User: The target is the bacterial [ribosomal protein bS18]-alanine N-acetyltransferase: MDCVIRAVRAEQDIEDILRIESVTFTRPWTREMYLSELEHHDVAFFYVARDPVGEAVGFCSWWLVLDEVHINNLAVLPEHRRAGVATQLLDRVLADGAARGAHRATLEVRRSNEPALKLYEKAGFRVAGVRRNYYSHPDEDALVLWRERSPMDRS

The starting binder is this nanobody: QVQLQESGGGLVQPGSSLRLSCAASGFTFSWFAMAWVRQAPGKGPEWVSSISHLGFLTWYATSVKGRFSISRDNPSKTLYLQMNSLRPEDSAVYYCARGDGGPGGGFEGYRGQGTQVTVSS

Modelled complex:
Amino acid sequence: MDCVIRAVRAEQDIEDILRIESVTFTRPWTREMYLSELEHHDVAFFYVARDPVGEAVGFCSWWLVLDEVHINNLAVLPEHRRAGVATQLLDRVLADGAARGAHRATLEVRRSNEPALKLYEKAGFRVAGVRRNYYSHPDEDALVLWRERSPMDRS
Amino acid sequence: QVQLQESGGGLVQPGSSLRLSCAASGFTFSWFAMAWVRQAPGKGPEWVSSISHLGFLTWYATSVKGRFSISRDNPSKTLYLQMNSLRPEDSAVYYCARGDGGPGGGFEGYRGQGTQVTVSS
Repeated sequence: MDCVIRAVRAEQDIEDILRIESVTFTRPWTREMYLSELEHHDVAFFYVARDPVGEAVGFCSWWLVLDEVHINNLAVLPEHRRAGVATQLLDRVLADGAARGAHRATLEVRRSNEPALKLYEKAGFRVAGVRRNYYSHPDEDALVLWRERSPMDRS
Repeated sequence: QVQLQESGGGLVQPGSSLRLSCAASGFTFSWFAMAWVRQAPGKGPEWVSSISHLGFLTWYATSVKGRFSISRDNPSKTLYLQMNSLRPEDSAVYYCARGDGGPGGGFEGYRGQGTQVTVSS
């Protein structure tokens, strides 16, 4: 599915993120937390993917920390998974991070999350470490993934 | 195993400052985002402020922005909240909270015993 990816810059755009979070996480951030995050516009970023009719179907939150992209959350509504939305969000984040001077990217993912691991491996991420009992509810290890900059990031 | 111990609360007059501390143990402190949550009598918990695991980003509730400052010292495993220009509506028990995982995760699962802040004229 082709989608349009836009940066979230205004508080009225947060409602779409809150809706996606409410169906994807048991402990979503509050509206106030997201409003505070938007104030960090030069280091913290939110991208929303919209379908051809304008409905928000996924989002990614990421940070630019020194020369690194940190992907904090990448979520796609269940009914739109396996339609290439997550790949498009990830590719956009990596490209924009590289344009802002990032040389590598990192994230954490639950050890059991095989679909996310396959997505990230296809994008050039490799497992570089484990954080034992990093996640809770349920308790689970995180895999720490890293990706070095590639030629595709230079567009 | 996760242990969080808050201190620094007290009874103060409006306009005063307090500095809260939270000593953390039983986990790798630098892996987790941290937060302050407060609860006044008869009310639900209210998120006050968060800080990312390495301290590069901070977040504040609208009610405290510009008056409170969150910080952390990862070598000493300590979280801080500097509270300036205190108001009676800031009176609450303040809890140190650890995230579930990720840089800004939920803060419901791990809290200390809290420290009382009372602001009255």

Where do they meet?

Advisor: The site spans a helical stretch of the target from E32 to E39, loop residues including R27, W29, H40 and V43, and strand residues including W63, V65, R131 and Y134. The nanobody reaches it with all three CDR loops and part of its framework. Numbering is sequential along each chain and follows no antibody scheme. The structures, and whether a substitution helps, harms or preserves binding, are computed rather than measured.

User: Round one changes the binder's E to D at position 108. What happens?

Advisor: It ranks about the same, so E108 stays. This CDR3 glutamate forms a salt bridge with the target's R27. The shorter aspartate still rests against R27 but loses the bridge, at no apparent cost.

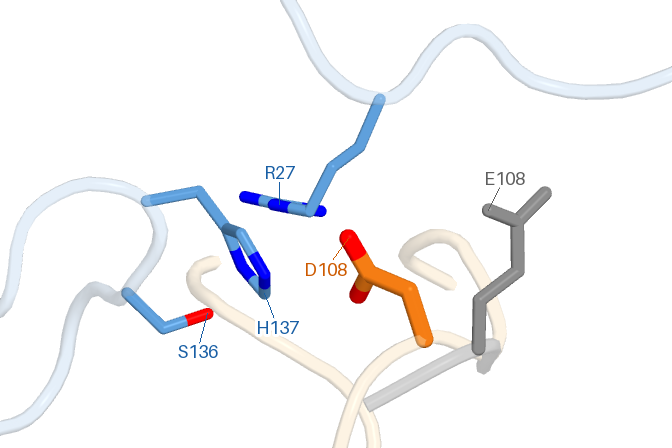
E to D at position 108, with the old side chain gray, the new one orange, and target R27, S136 and H137 blue. In every panel, a dashed line is a polar contact in that particular model; some don't hold up in repeat predictions, and the text doesn't count them.

User: And D to E at position 100?

Advisor: Predicted affinity is essentially unchanged, and D100 stays. In CDR3, glutamate keeps the salt bridge to target R27 but loses the hydrogen bond to S136. Nearby binder glycines rearrange their backbone bonds, gaining links to target Y134 and R27, which may compensate.

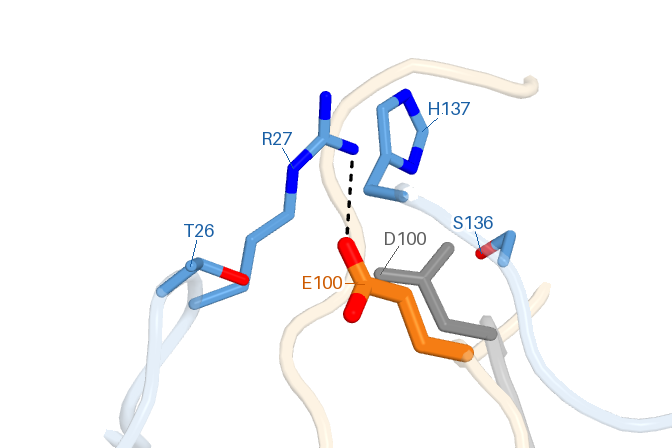
D to E at position 100, beside target R27 and S136.

User: What about W to Q at position 31?

Advisor: That ranks far worse and is dropped. W31, in CDR1, lies against the target's R131 and Y134, both good partners for a broad aromatic ring. The glutamine variant has no reliably predicted placement, so its contacts cannot be compared.

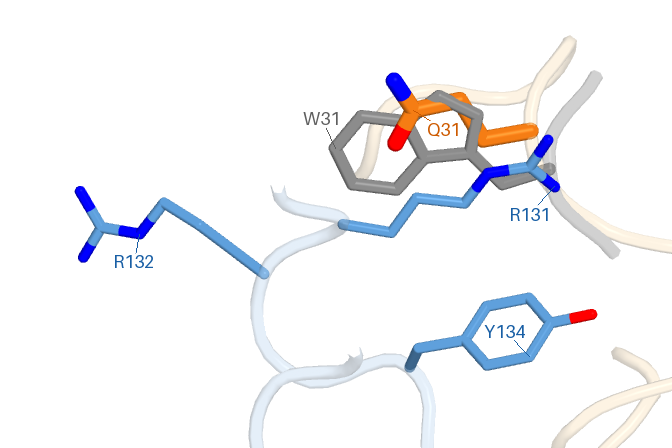
W to Q at position 31, with target R131, R132 and Y134.

User: How does L to I at position 57 fare?

Advisor: It is expected to enhance affinity and becomes the best design so far. This CDR2 leucine touches target H40, V43 and W63, while isoleucine touches V43 and W63. Branching nearer the backbone may suit this hydrophobic patch, but the contacts alone don't explain the gain.

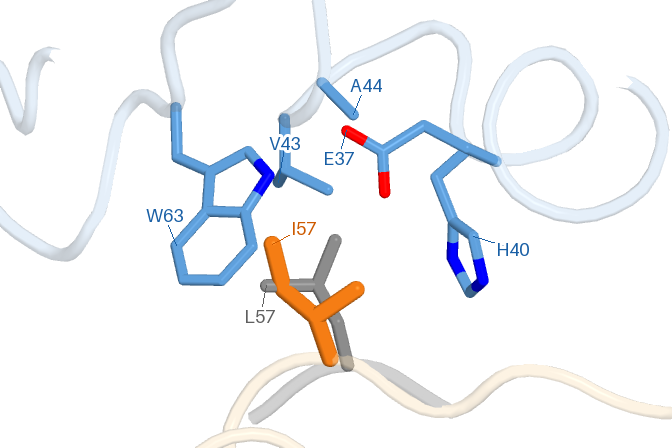
L to I at position 57, among target H40, V43 and W63.

User: With I57 in place, what does W to F at position 31 do?

Advisor: It is predicted to destabilize the complex greatly, so W31 remains. Phenylalanine still meets target R131 and adds a backbone hydrogen bond to it, but no longer reaches Y134. Binder G101 gains a backbone bond to that tyrosine without rescuing the design. The smaller ring probably covers too little of this surface.

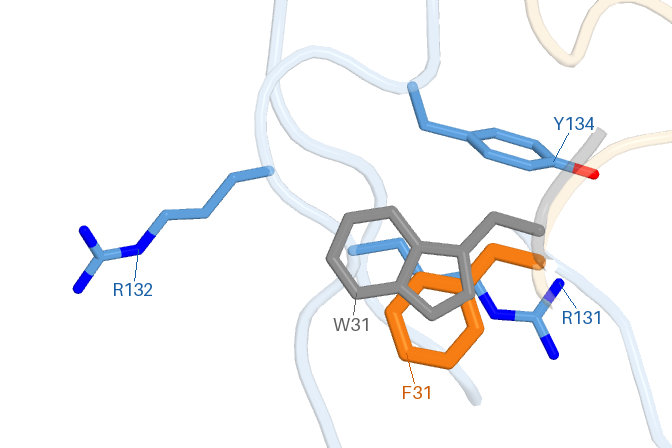
W to F at position 31, near target R131, R132 and Y134.

User: And F to H at position 56?

Advisor: The ranking hardly moves, and F56 is kept. The CDR2 phenylalanine leans on target V65, while histidine touches both V65 and W63. A more polar ring seems acceptable here.

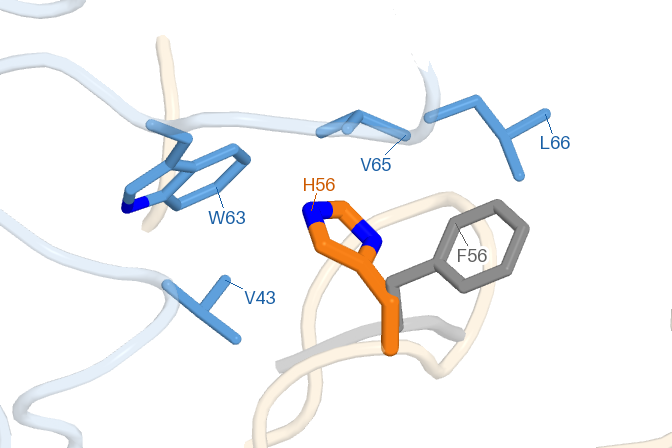
F to H at position 56, beside target W63 and V65.

User: What comes of I to W at position 57?

Advisor: A large drop in affinity is expected, so I57 stays. Tryptophan keeps target V43 and W63 and adds V65. Elsewhere, binder T62 loses a hydrogen bond to target E32, and binder E108 loses its salt bridge to target R27. The bulk may disturb how the whole nanobody sits.

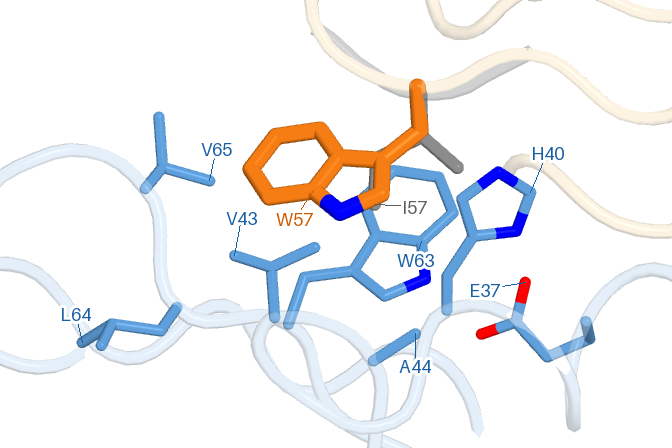
I to W at position 57, among target V43, W63 and V65.

User: How about D to I at position 100?

Advisor: It ranks far worse, and D100 is retained. In the best design so far, D100 makes a backbone-to-backbone hydrogen bond with target S136. Isoleucine instead lies against target Y134 and Y135, the binder shifts, and its E108 loses the salt bridge to target R27. Since glutamate is tolerated, this position appears to prefer an acidic or polar residue.

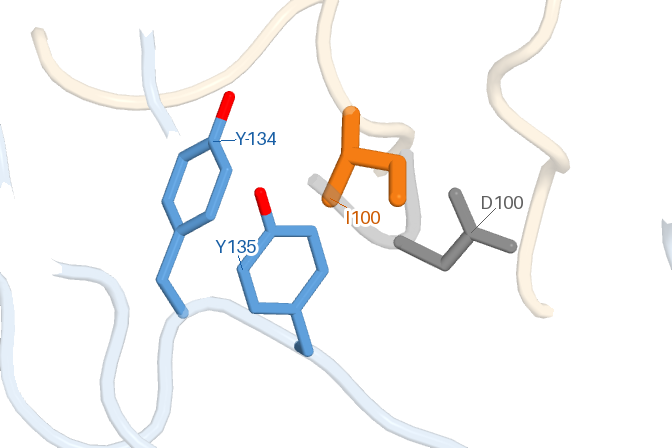
D to I at position 100, with target Y134 and Y135 and the old binder laid onto the new pose.

User: What does T to E at position 58 give?

Advisor: No real change in predicted stability, so T58 stays. Either residue bonds to target H40 through the CDR2 backbone, which may be why the side chain matters little. Binder T62 loses a hydrogen bond to target E32 without evident penalty.

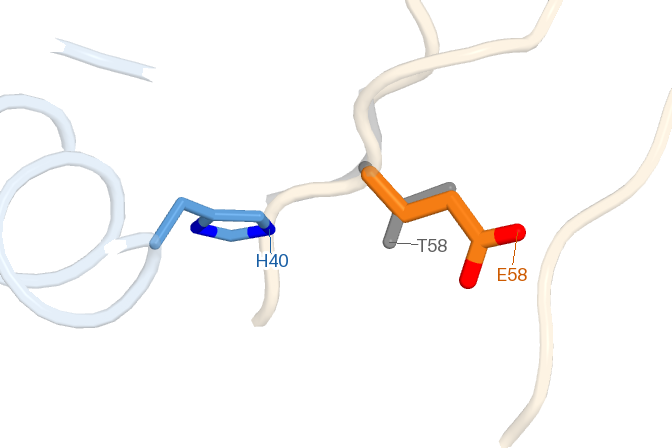
T to E at position 58, next to target H40.

User: And G to W at position 106?

Advisor: The two designs rank about level, and G106 is kept. Glycine and tryptophan alike only graze target R27 from this CDR3 position, so the large ring apparently finds room but little to hold.

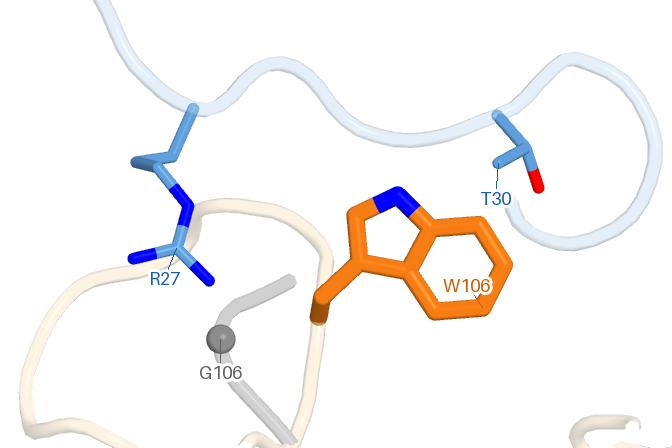
G to W at position 106, near target R27 and T30.

User: What about G to H at position 104?

Advisor: This substitution is predicted to stabilize the complex and is carried forward. The CDR3 glycine only brushes target W29, whereas histidine settles against it. The added ring plausibly fills empty space beside the aromatic tryptophan.

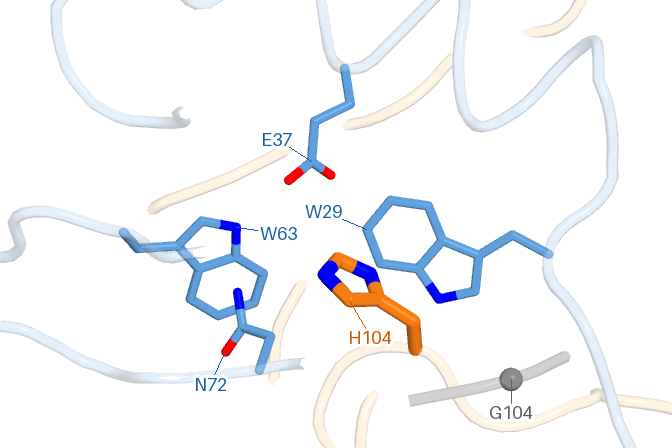
G to H at position 104, with target W29, E37, W63 and N72 and the old binder laid onto the new pose.

User: On the design with I57 and H104, how does F to I at position 56 do?

Advisor: It is expected to leave affinity much as it is, and F56 remains. Phenylalanine now contacts target V65 and L66, while isoleucine scarcely reaches V65, and binder D100 picks up contact with target S136. The ring at 56 seems to contribute little.

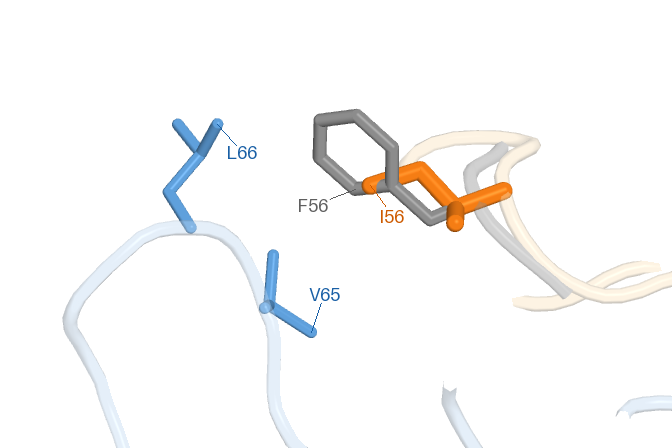
F to I at position 56, beside target V65 and L66.

User: And F to H at position 32?

Advisor: It ranks about the same, so the binder keeps F32. Either ring at this CDR1 position rests on target Y134, so histidine appears to do the same job. Nearby, binder D100 rearranges its bonding with target S136, and binder G101 gains a backbone bond to target Y134.

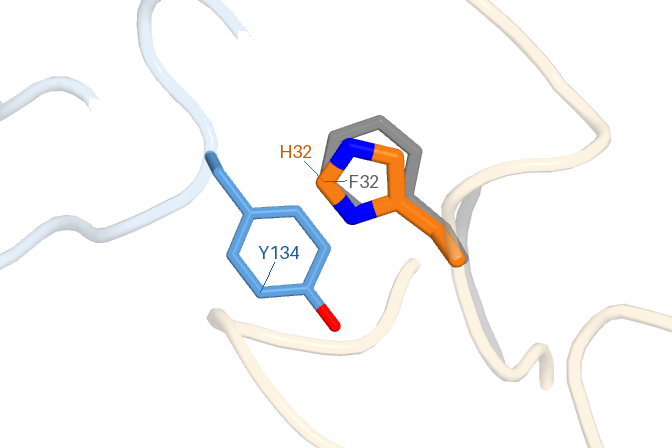
F to H at position 32, next to target Y134.

User: What does E to D at position 108 do in this background?

Advisor: Predicted binding again holds steady, and E108 stays. This time aspartate preserves the salt bridge to target R27, so either acid can apparently pair with that positive charge.

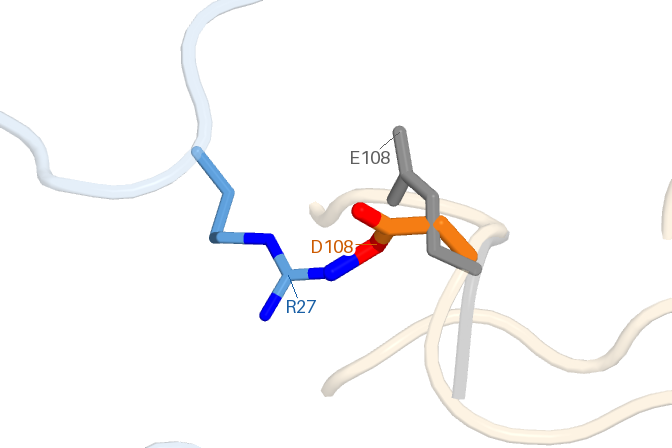
E to D at position 108, beside target R27.

User: How does S to I at position 52 turn out?

Advisor: It is expected to reduce affinity and is not kept. Both residues touch target W63 from CDR2, but with isoleucine, binder W59 loses its hydrogen bond to target E37. The larger, branched side chain may crowd W59.

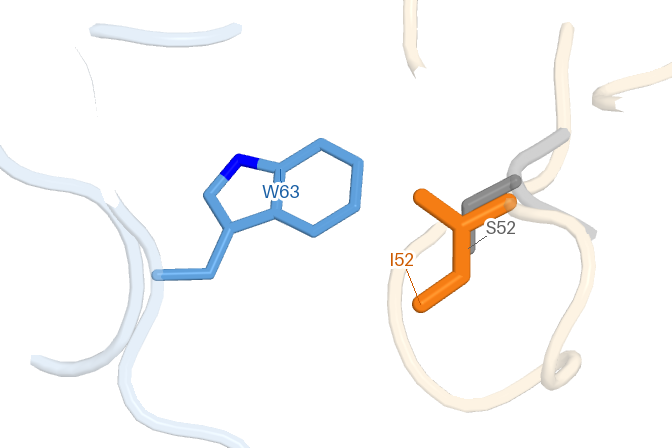
S to I at position 52, next to target W63.

User: And W to Q at position 31, on the best design so far?

Advisor: It ranks worse, so W31 stays. Glutamine keeps contact with target R131 but not Y134, and a new contact between binder H104 and target Y34 does not make up the difference. As with phenylalanine, a smaller side chain seems unable to replace tryptophan's broad face.

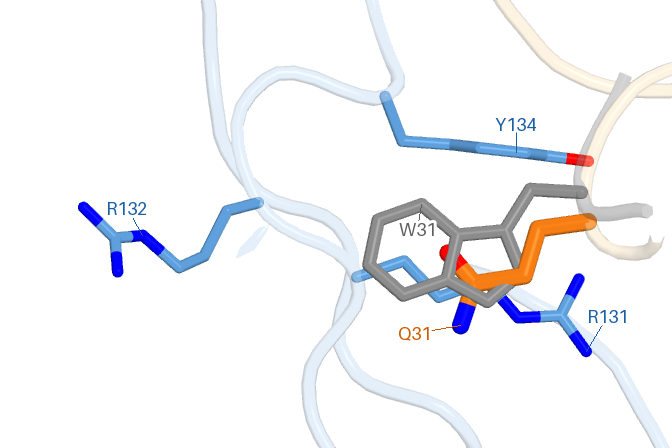
W to Q at position 31, near target R131, R132 and Y134.

User: What happens with G to I at position 99?

Advisor: The design ranks better, and I99 is adopted. Neither residue has a lasting contact with the target, but its CDR3 neighbors change. D100 trades its backbone bond to target S136 for packing against it, G101 gains a backbone bond to target Y134, and H104 reaches target F46. The effect is probably indirect, with isoleucine restricting a flexible, glycine-rich loop.

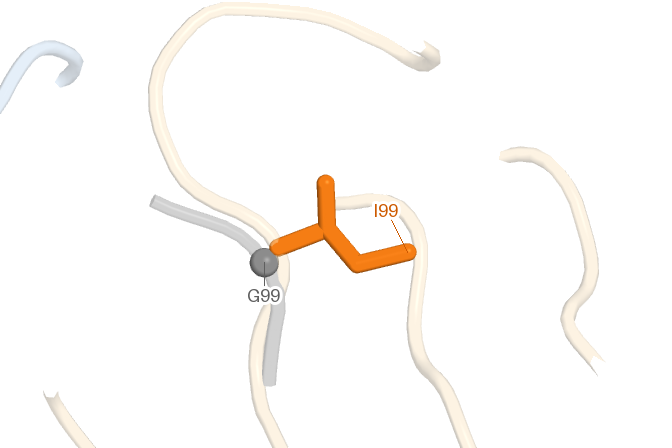
G to I at position 99, with no target residue close enough to be drawn.

User: Which design is best overall?

Advisor: The one combining L to I at position 57, G to H at position 104 and G to I at position 99: QVQLQESGGGLVQPGSSLRLSCAASGFTFSWFAMAWVRQAPGKGPEWVSSISHLGFITWYATSVKGRFSISRDNPSKTLYLQMNSLRPEDSAVYYCARIDGGPHGGFEGYRGQGTQVTVSS

It ranks far better than the start, and its interface is predicted with confidence. In this model, H104 lies against target W29, E37 and F46 and makes hydrogen bonds to E37 and N73.

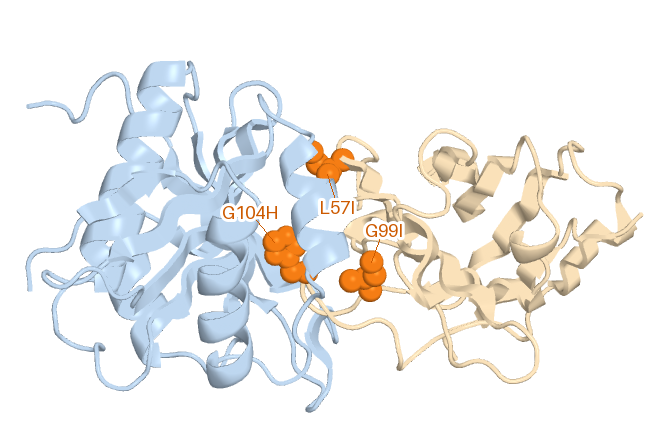
The whole final complex, with the target pale blue, the binder pale orange and the side chains that differ from the start as orange spheres.

User: So what does this target want from a binder?

Advisor: The predictions favor tryptophan at binder position 31 against target R131, a compact branched hydrophobe at 57 against target V43 and W63, and histidine at 104, where it can both pack and hydrogen-bond. They also favor isoleucine at 99, probably for loop shape, a small residue at 52 and an acid at 100. Either acid serves at 108 and either tested ring at 32, while 56, 58 and 106 tolerate the substitutions tried.

Binder W47, W59, Y60, T62, K65 and F107 hold the target's helical stretch in the model, and binder P103 meets target W63 and N72, though no round varies them. The predictions argue against shrinking W31, placing tryptophan at 57, or putting isoleucine at 52 or 100.